# Shaping a nanobody against a cyclophilin-like domain

A tryptophan sits on one strand of this cyclophilin-like domain-containing protein, among tyrosines, phenylalanines and a few acidic side chains. We follow a nanobody against this target through a series of swaps, each design being made from the best so far, called the parent. All structures and effects on binding come from calculation, not experiment.

Target sequence: MSLALIINGTTLHVTLANNSSAEELKKKLSSGNVTINMKDYSNFEKVGDLGFSLPTNDEDIHTDFGDLILYEGHYFVIYYDKNHWNFTKIGKIQNISQNELKKLLGSGNVTVTLKLGSN

Starting nanobody: QLQLVESGGGLVQAGGSLRLSCTASGRGGDMGWFRQGPGKEREFVASITYLGGSTYYADSVKGRFTISRDNAKNTLYLQMNSLKSEDTAVYYCAKARSPYDKDGYDEESDYGVWGKGTRVTVSS

Predicted starting complex, target first:
Amino acid sequence: MSLALIINGTTLHVTLANNSSAEELKKKLSSGNVTINMKDYSNFEKVGDLGFSLPTNDEDIHTDFGDLILYEGHYFVIYYDKNHWNFTKIGKIQNISQNELKKLLGSGNVTVTLKLGSN
Amino acid sequence: QLQLVESGGGLVQAGGSLRLSCTASGRGGDMGWFRQGPGKEREFVASITYLGGSTYYADSVKGRFTISRDNAKNTLYLQMNSLKSEDTAVYYCAKARSPYDKDGYDEESDYGVWGKGTRVTVSS
């Protein structure tokens, strides 16, 4: 099962992690799309509040561009560079380069929409 | 695991100065210094936020110690001036559980990663 992430009219395909966090997110999206207003954090990630809580499955994670992260059950995070922290992985954006992702996300605030994918 | 490595401890005479360093893995998160003197519980010394660079100090060190960080090098510093015998302790670097800035992290429970410590001995 997959997710779609919509940014500025562009649809990106996400491979979901195999954990309860991703499963509950899919259940939430079955009731409708989720739109998140996200801010840039220190030139390596975008972060925004889901508006609801999910179970966490925190692990020692080395992030890279395209990684989708859940933090503290309610922060949704899109990585476009590397970090290392105790995070819950939600999924990974497929078929995009780091430069393309950075360009799409832009340098400031960005609004993204999560929806169920066509699989 | 996230790792923190302290350095710069040593023996120094009262009134002297010493600079501690701590290198960290992972970007983000408030960082702080704690210390544990002989026969005492570990106590807060200073903290600094990641983005804003806001600093907080224990009353016992205010005006004598300066916390700073270099986010490009993932390095935390503690400049200790006008050292007193009461400053003798093992100094621990700590990183907050949250990668995002929060004000006033002065409790041990706010920190999720700890270094092994560096010893500072202030002789009278």

Numbering runs sequentially along each chain, without an antibody scheme.

## 1. p.Arg27Val

The starting nanobody cannot be placed reliably on the target, so its Arg27 has no assignable partners. Swapping it for valine is predicted to impair binding. Placement stays uncertain, leaving no contacts to explain why.

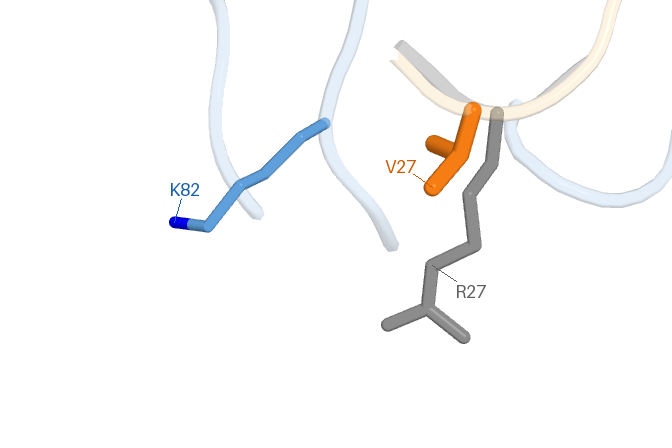
Overlay of p.Arg27Val near target Lys82, with the old side chain gray, the new one orange and the target blue. Only one of the repeated predictions is pictured each time, with dashes for its possible hydrogen bonds; the text goes by what most predictions agree on, which may be fewer bonds.

## 2. p.Gly26Pro

Proline replaces the binder's neighboring Gly26. The calculation disfavors this design, which also lacks a reliable placement. Proline may restrict a loop that needs glycine's freedom.

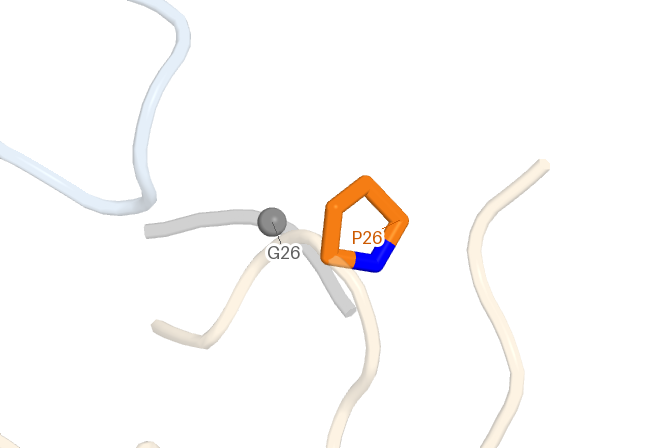
Overlay of p.Gly26Pro, with no target residue near enough to draw.

## 3. p.Tyr50Gln and p.Lys95Val

Here the binder gives up an aromatic ring and a positive charge. By the model, it is less likely to bind. Its contacts remain undefined, and neither swap can be singled out.

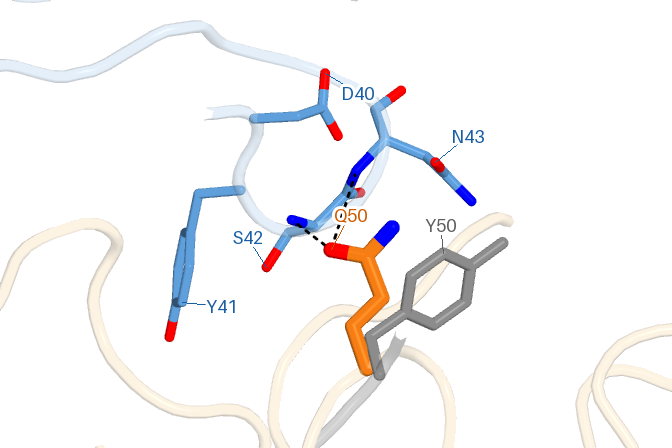
Overlay of p.Tyr50Gln near target Tyr41 and Ser42.

## 4. p.Leu51Ile and p.Ser98Gly

These swaps move a side-chain branch at binder position 51 and remove a hydroxyl at 98. The result is expected to be a weaker binder, again with no dependable interface to interpret.

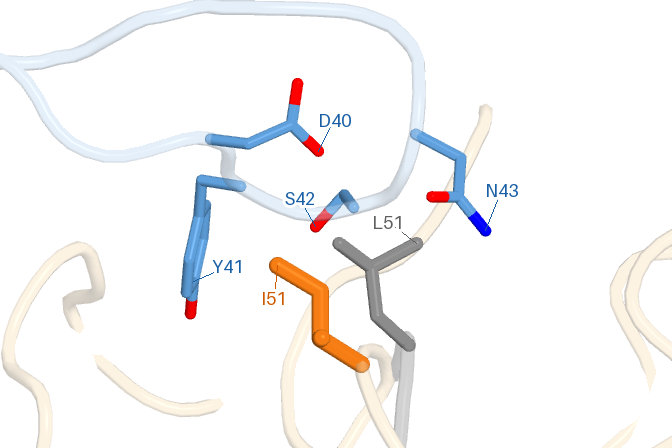
Overlay of p.Leu51Ile near target Tyr41 and Ser42.

## 5. p.Gly26Arg, p.Ser98Ile and p.Tyr100Phe

The binder gains a charge in its first loop and loses two hydroxyls from its third. The combination is predicted to be deleterious. No settled placement offers a reason, and the starting nanobody remains the parent.

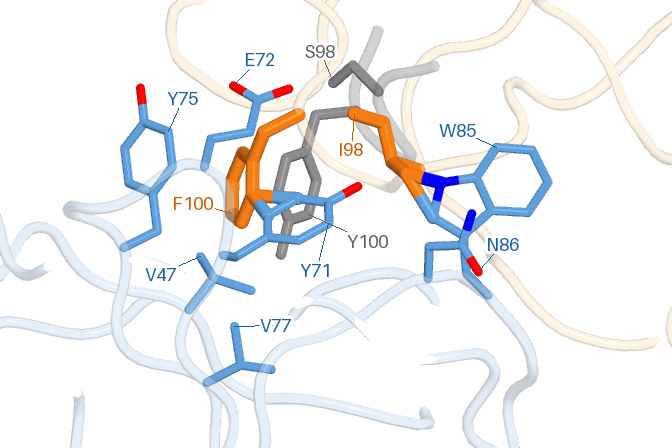
The p.Tyr100Phe and p.Ser98Ile swaps near target Tyr71, Glu72, Tyr75 and Trp85.

## 6. p.Leu51Tyr and p.Pro99Met

Binder Leu51 and Pro99, neither with defined partners, become tyrosine and methionine. By the model, this design is far more likely to bind, and it becomes the parent.

An interface now emerges. Binder Tyr51 rests against target Tyr41 and Ser42, hydrogen-bonding to the serine's backbone. Binder Met99 nestles among target Tyr41, Tyr71, Trp85 and Phe87, while its backbone hydrogen-bonds to both tyrosines. Replacing proline frees a backbone NH and supplies a flexible, greasy side chain, which plausibly suits these rings, though the two swaps share the credit.

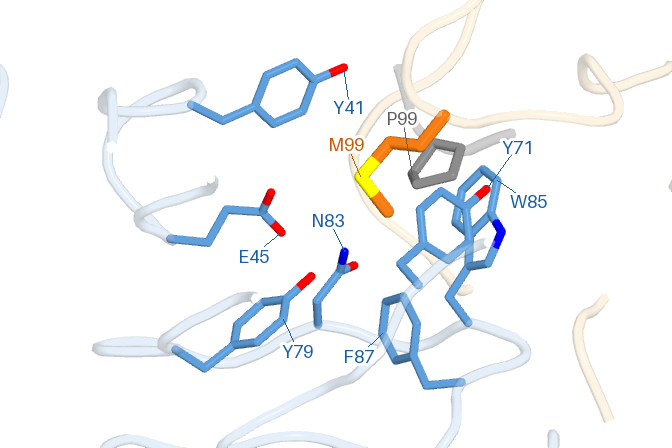
The p.Pro99Met swap among target Tyr41, Tyr71, Trp85 and Phe87.

## 7. p.Tyr51Gly and p.Tyr100Arg

Binder Tyr51, against target Tyr41 and Ser42, becomes glycine. Arginine replaces binder Tyr100, which contacts target Tyr41, Val47, Tyr71 and Tyr75 and hydrogen-bonds to Glu45. The calculation strongly disfavors the pair, and the placement is lost. Arginine might complement the glutamate, but probably fits its largely nonpolar surroundings poorly.

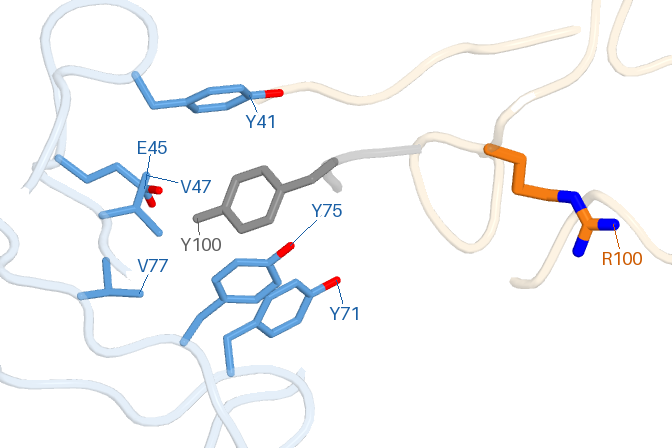
The p.Tyr100Arg swap laid onto the parent's pose, near target Glu45, Val47 and Tyr71.

## 8. p.Gly29Met and p.Tyr50Gln

Binder Gly29, which grazes target Tyr41 and Trp85, becomes methionine. Binder Tyr50, which leans on target Tyr41 and hydrogen-bonds to Ser42, becomes glutamine. This is expected to be a much weaker binder, with no reliable placement. Crowding at 29 or loss of the ring at 50 could be responsible.

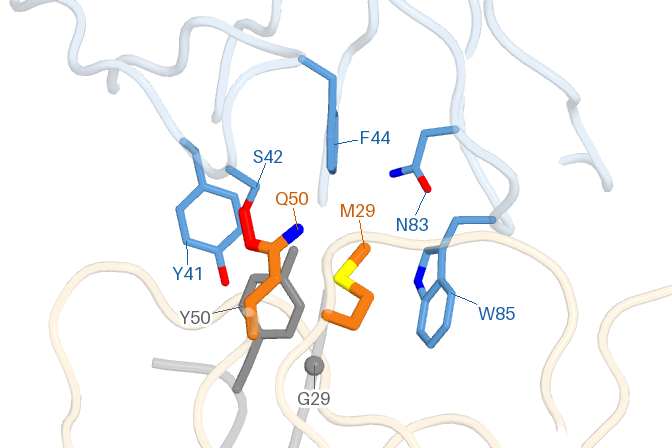
The p.Tyr50Gln and p.Gly29Met swaps near target Tyr41, Ser42 and Trp85.

## 9. p.Tyr50Leu and p.Tyr100Lys

Two binder tyrosines that both touch target Tyr41 become leucine and lysine. The swaps are predicted to impair binding severely, and the interface becomes undefined. Neither replacement has a ring or hydroxyl, so packing and the hydrogen bonds to target Ser42 and Glu45 may suffer together.

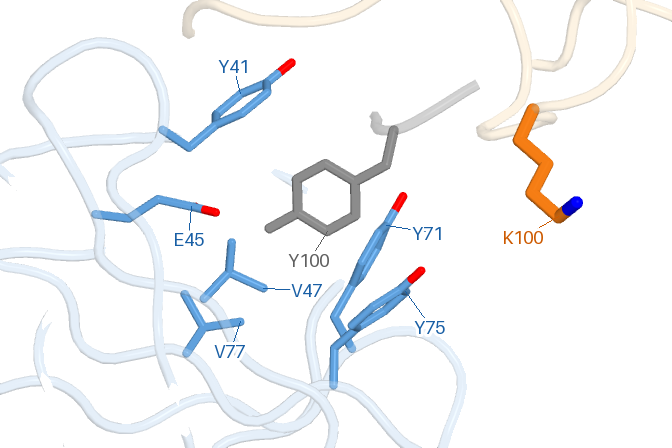
The p.Tyr100Lys swap laid onto the parent's pose, near target Tyr41, Glu45 and Tyr75.

## 10. p.Lys95Arg and p.Tyr100Leu

Binder Lys95, lying against target Trp85, becomes arginine, while Tyr100, bonded to target Glu45, becomes leucine. The model finds this design much less likely to bind and cannot place it. Hydrophobicity alone may be insufficient at 100, although the bulkier arginine could also contribute.

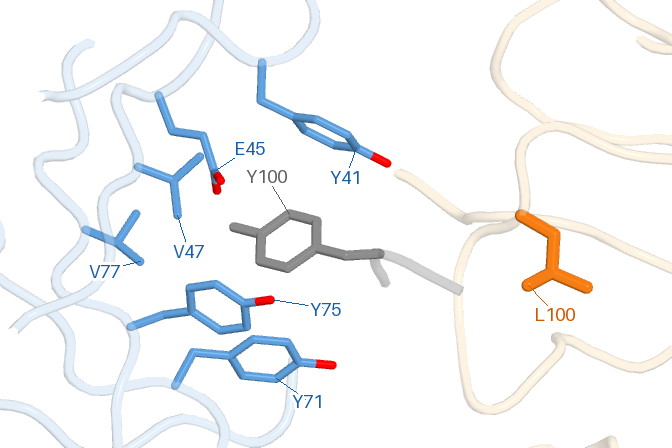
The p.Tyr100Leu swap laid onto the parent's pose, near target Glu45, Val47 and Tyr71.

## 11. p.Arg27Ala, p.Tyr50Val and p.Tyr100Val

Binder Arg27 lies against target Phe44, forms a salt bridge with Asp81, and hydrogen-bonds to Asn83 and the Lys82 backbone. It becomes alanine, while valines replace binder Tyr50 and Tyr100 beside target Tyr41. The set is predicted to be highly deleterious. No clear placement survives, presumably because three substantial contact residues shrink at once.

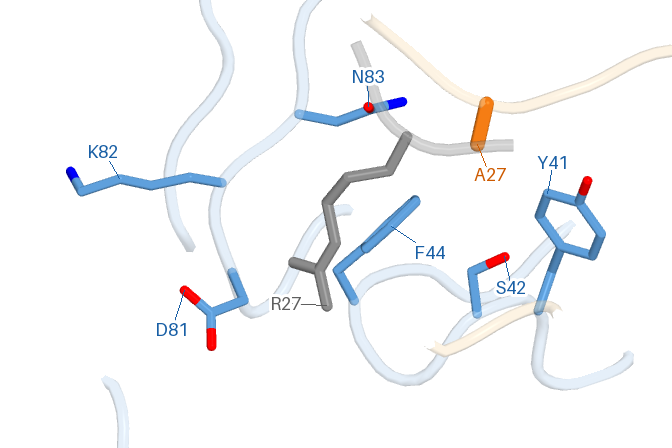
The p.Arg27Ala swap near target Phe44, Asp81, Lys82 and Asn83.

## 12. p.Ala96Gly

Binder Ala96, which only brushes target Trp85, loses its methyl group. The calculation favors the swap, and it is carried forward. Gly96 touches the tryptophan just as lightly, while binder Tyr51 loses its hold on target Tyr41 and Ser42. The contacts do not explain the gain; perhaps glycine lets the loop relax.

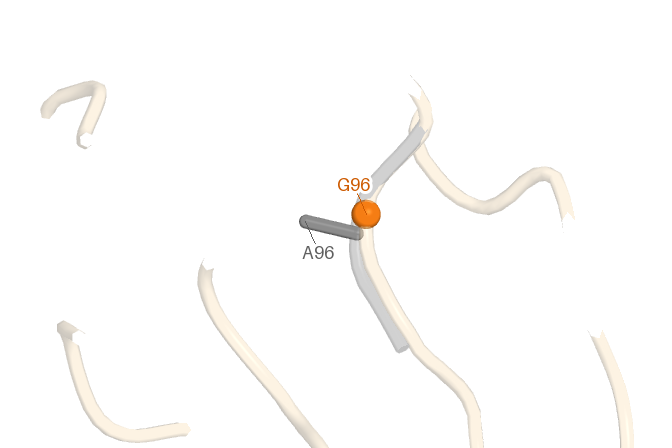
The p.Ala96Gly swap, with no target residue near enough to draw.

## 13. p.Ser98Asp and p.Asp101Glu

Binder Ser98, hydrogen-bonded to target Glu72, becomes aspartate, and Asp101, skimming target Tyr41, becomes glutamate. This is expected to be a far weaker binder.

Binder Asp98 bonds to the backbone of target Glu72 but sits close to the negative charges of Glu72 and Asp58. The nanobody shifts, gaining contacts with target Trp85 and Tyr71, but its Asp30 also approaches Glu72, and its Arg27 and Tyr50 lose hydrogen bonds to target Lys82 and Ser42. Charge repulsion is a likely cause.

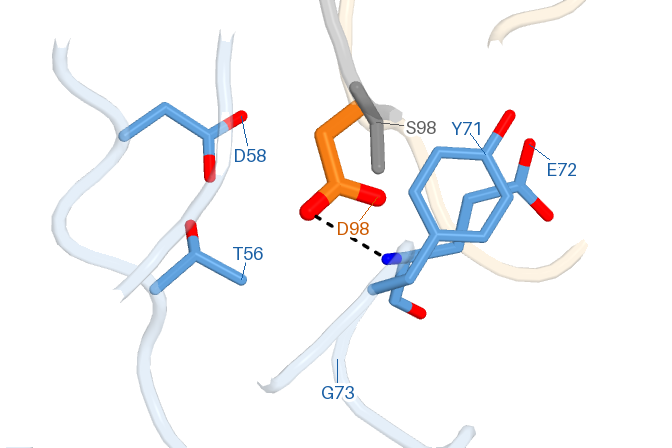
Overlay of p.Ser98Asp near target Asp58 and Glu72.

## 14. p.Gly26Tyr and p.Arg27Tyr

Tyrosines replace binder Gly26, lightly touching target Asn83, His84 and Trp85, and Arg27, which engages target Phe44, Lys82 and Asn83. The calculation heavily disfavors this design and leaves its position unresolved. Two rings may be too bulky so near the target strand.

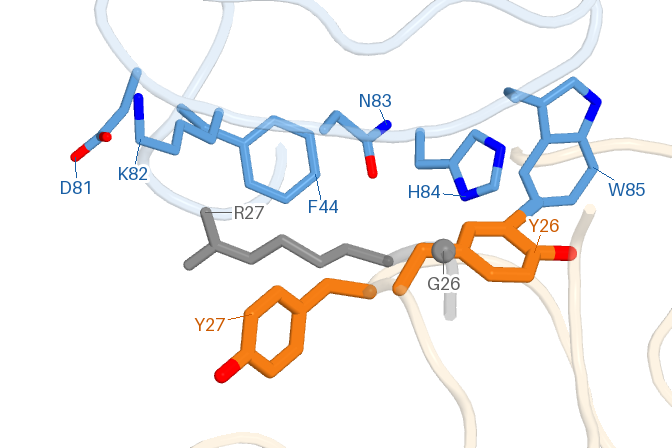
The p.Arg27Tyr and p.Gly26Tyr swaps near target Phe44, Asn83, His84 and Trp85.

## 15. p.Arg27His, p.Tyr100Leu and p.Asp101Asn

The binder changes Arg27 beside target Phe44, Tyr100 beside target Glu45, and the marginal Asp101 near target Tyr41. Together the swaps are predicted to impair binding greatly, and no dependable interface remains. Histidine lacks arginine's reach and leucine lacks tyrosine's hydroxyl, either of which could matter.

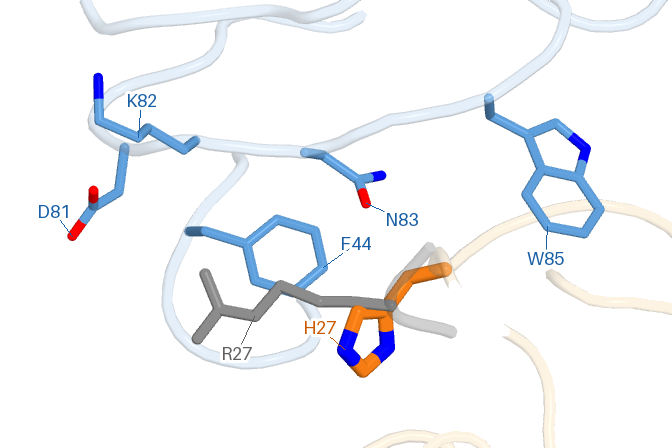
The p.Arg27His swap near target Phe44, Lys82 and Asn83.

## 16. p.Thr49Gly, p.Ser98Asp and p.Met99Pro

Binder Thr49, with no lasting target contact, becomes glycine. Ser98, bonded to target Glu72, becomes aspartate, and Met99, among the target's rings, returns to proline. By the model, the design is far less likely to bind, and its placement is uncertain. Proline cannot donate a backbone hydrogen bond, which may compound repulsion at 98.

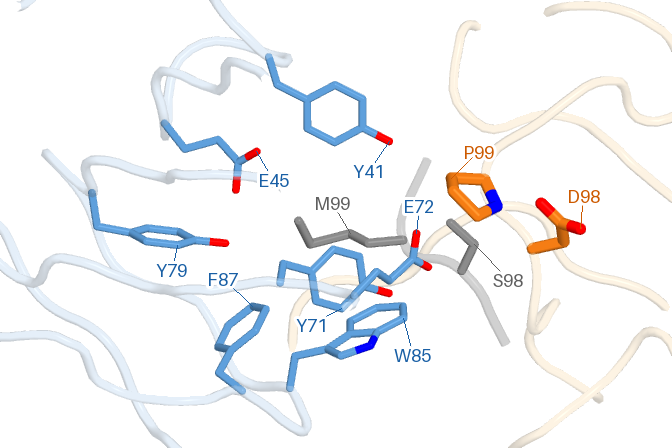
The p.Met99Pro and p.Ser98Asp swaps laid onto the parent's pose, near target Tyr71, Glu72 and Trp85.

## 17. p.Tyr51Leu, p.Met99Leu and p.Lys102Asp

Binder Tyr51 and Lys102, neither in steady contact in this parent, become leucine and aspartate. Met99, against target Tyr71, Trp85 and Phe87, also becomes leucine. The combination is predicted to be beneficial and is kept.

Binder Leu99 preserves methionine's packing and backbone hydrogen bonds, Leu51 reaches target Tyr41, and Asp102 finds no regular partner. Elsewhere, binder Gly26 gains a backbone-to-backbone hydrogen bond with target His84, while binder Tyr100 and Val113 settle against target Glu45 and Trp85, respectively. A snugger overall fit seems likely, but no single swap can claim it.

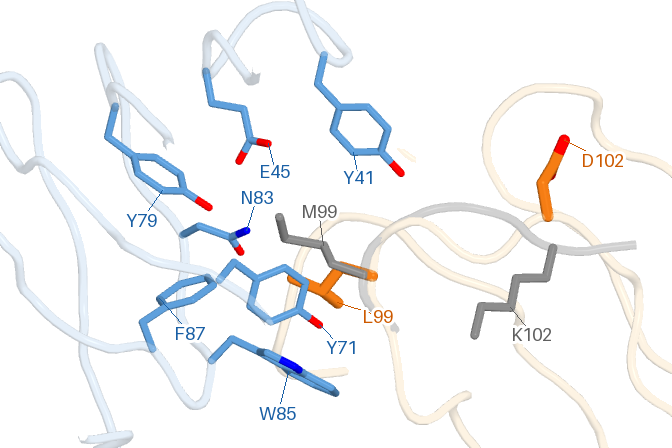
The p.Met99Leu and p.Lys102Asp swaps, with target Tyr41, Tyr71, Trp85 and Phe87.

## What this target wants from a binder

Design 17 is the best overall, differing from the start by p.Ala96Gly, p.Pro99Leu and p.Lys102Asp. It is expected to be a far stronger binder than the start, though its modelled interface carries only moderate confidence.

Final nanobody: QLQLVESGGGLVQAGGSLRLSCTASGRGGDMGWFRQGPGKEREFVASITYLGGSTYYADSVKGRFTISRDNAKNTLYLQMNSLKSEDTAVYYCAKGRSLYDDDGYDEESDYGVWGKGTRVTVSS

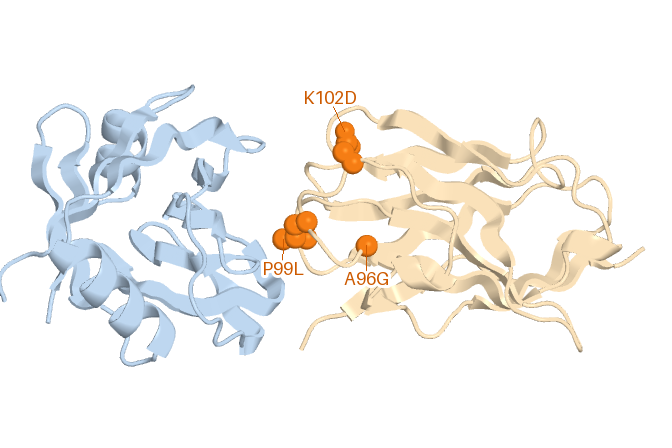
The final complex, with the target pale blue, the binder pale orange and side chains that differ from the start as orange spheres.

The predictions favor a third loop fitted to the target's aromatic patch. That means leucine or methionine at binder position 99, with a backbone free to hydrogen-bond, and tyrosine at 100, offering a ring for packing and a hydroxyl for target Glu45. Serine at 98 suits target Glu72, and glycine is preferred to alanine at 96.

Around this core, binder Tyr50 and Leu51 cover target Tyr41, while binder Leu2, Lys95 and Val113 gather at target Trp85. In the first loop, the small Gly26 pairs with the backbone of target His84, and the long Arg27 reaches target Phe44 and Lys82.

The calculations argue against proline at binder position 99, an acid at 98, added bulk at 26 or 29, and replacing Arg27, Tyr50 or Tyr100. Most of these warnings come from combined swaps, so the blame at any one position remains an inference.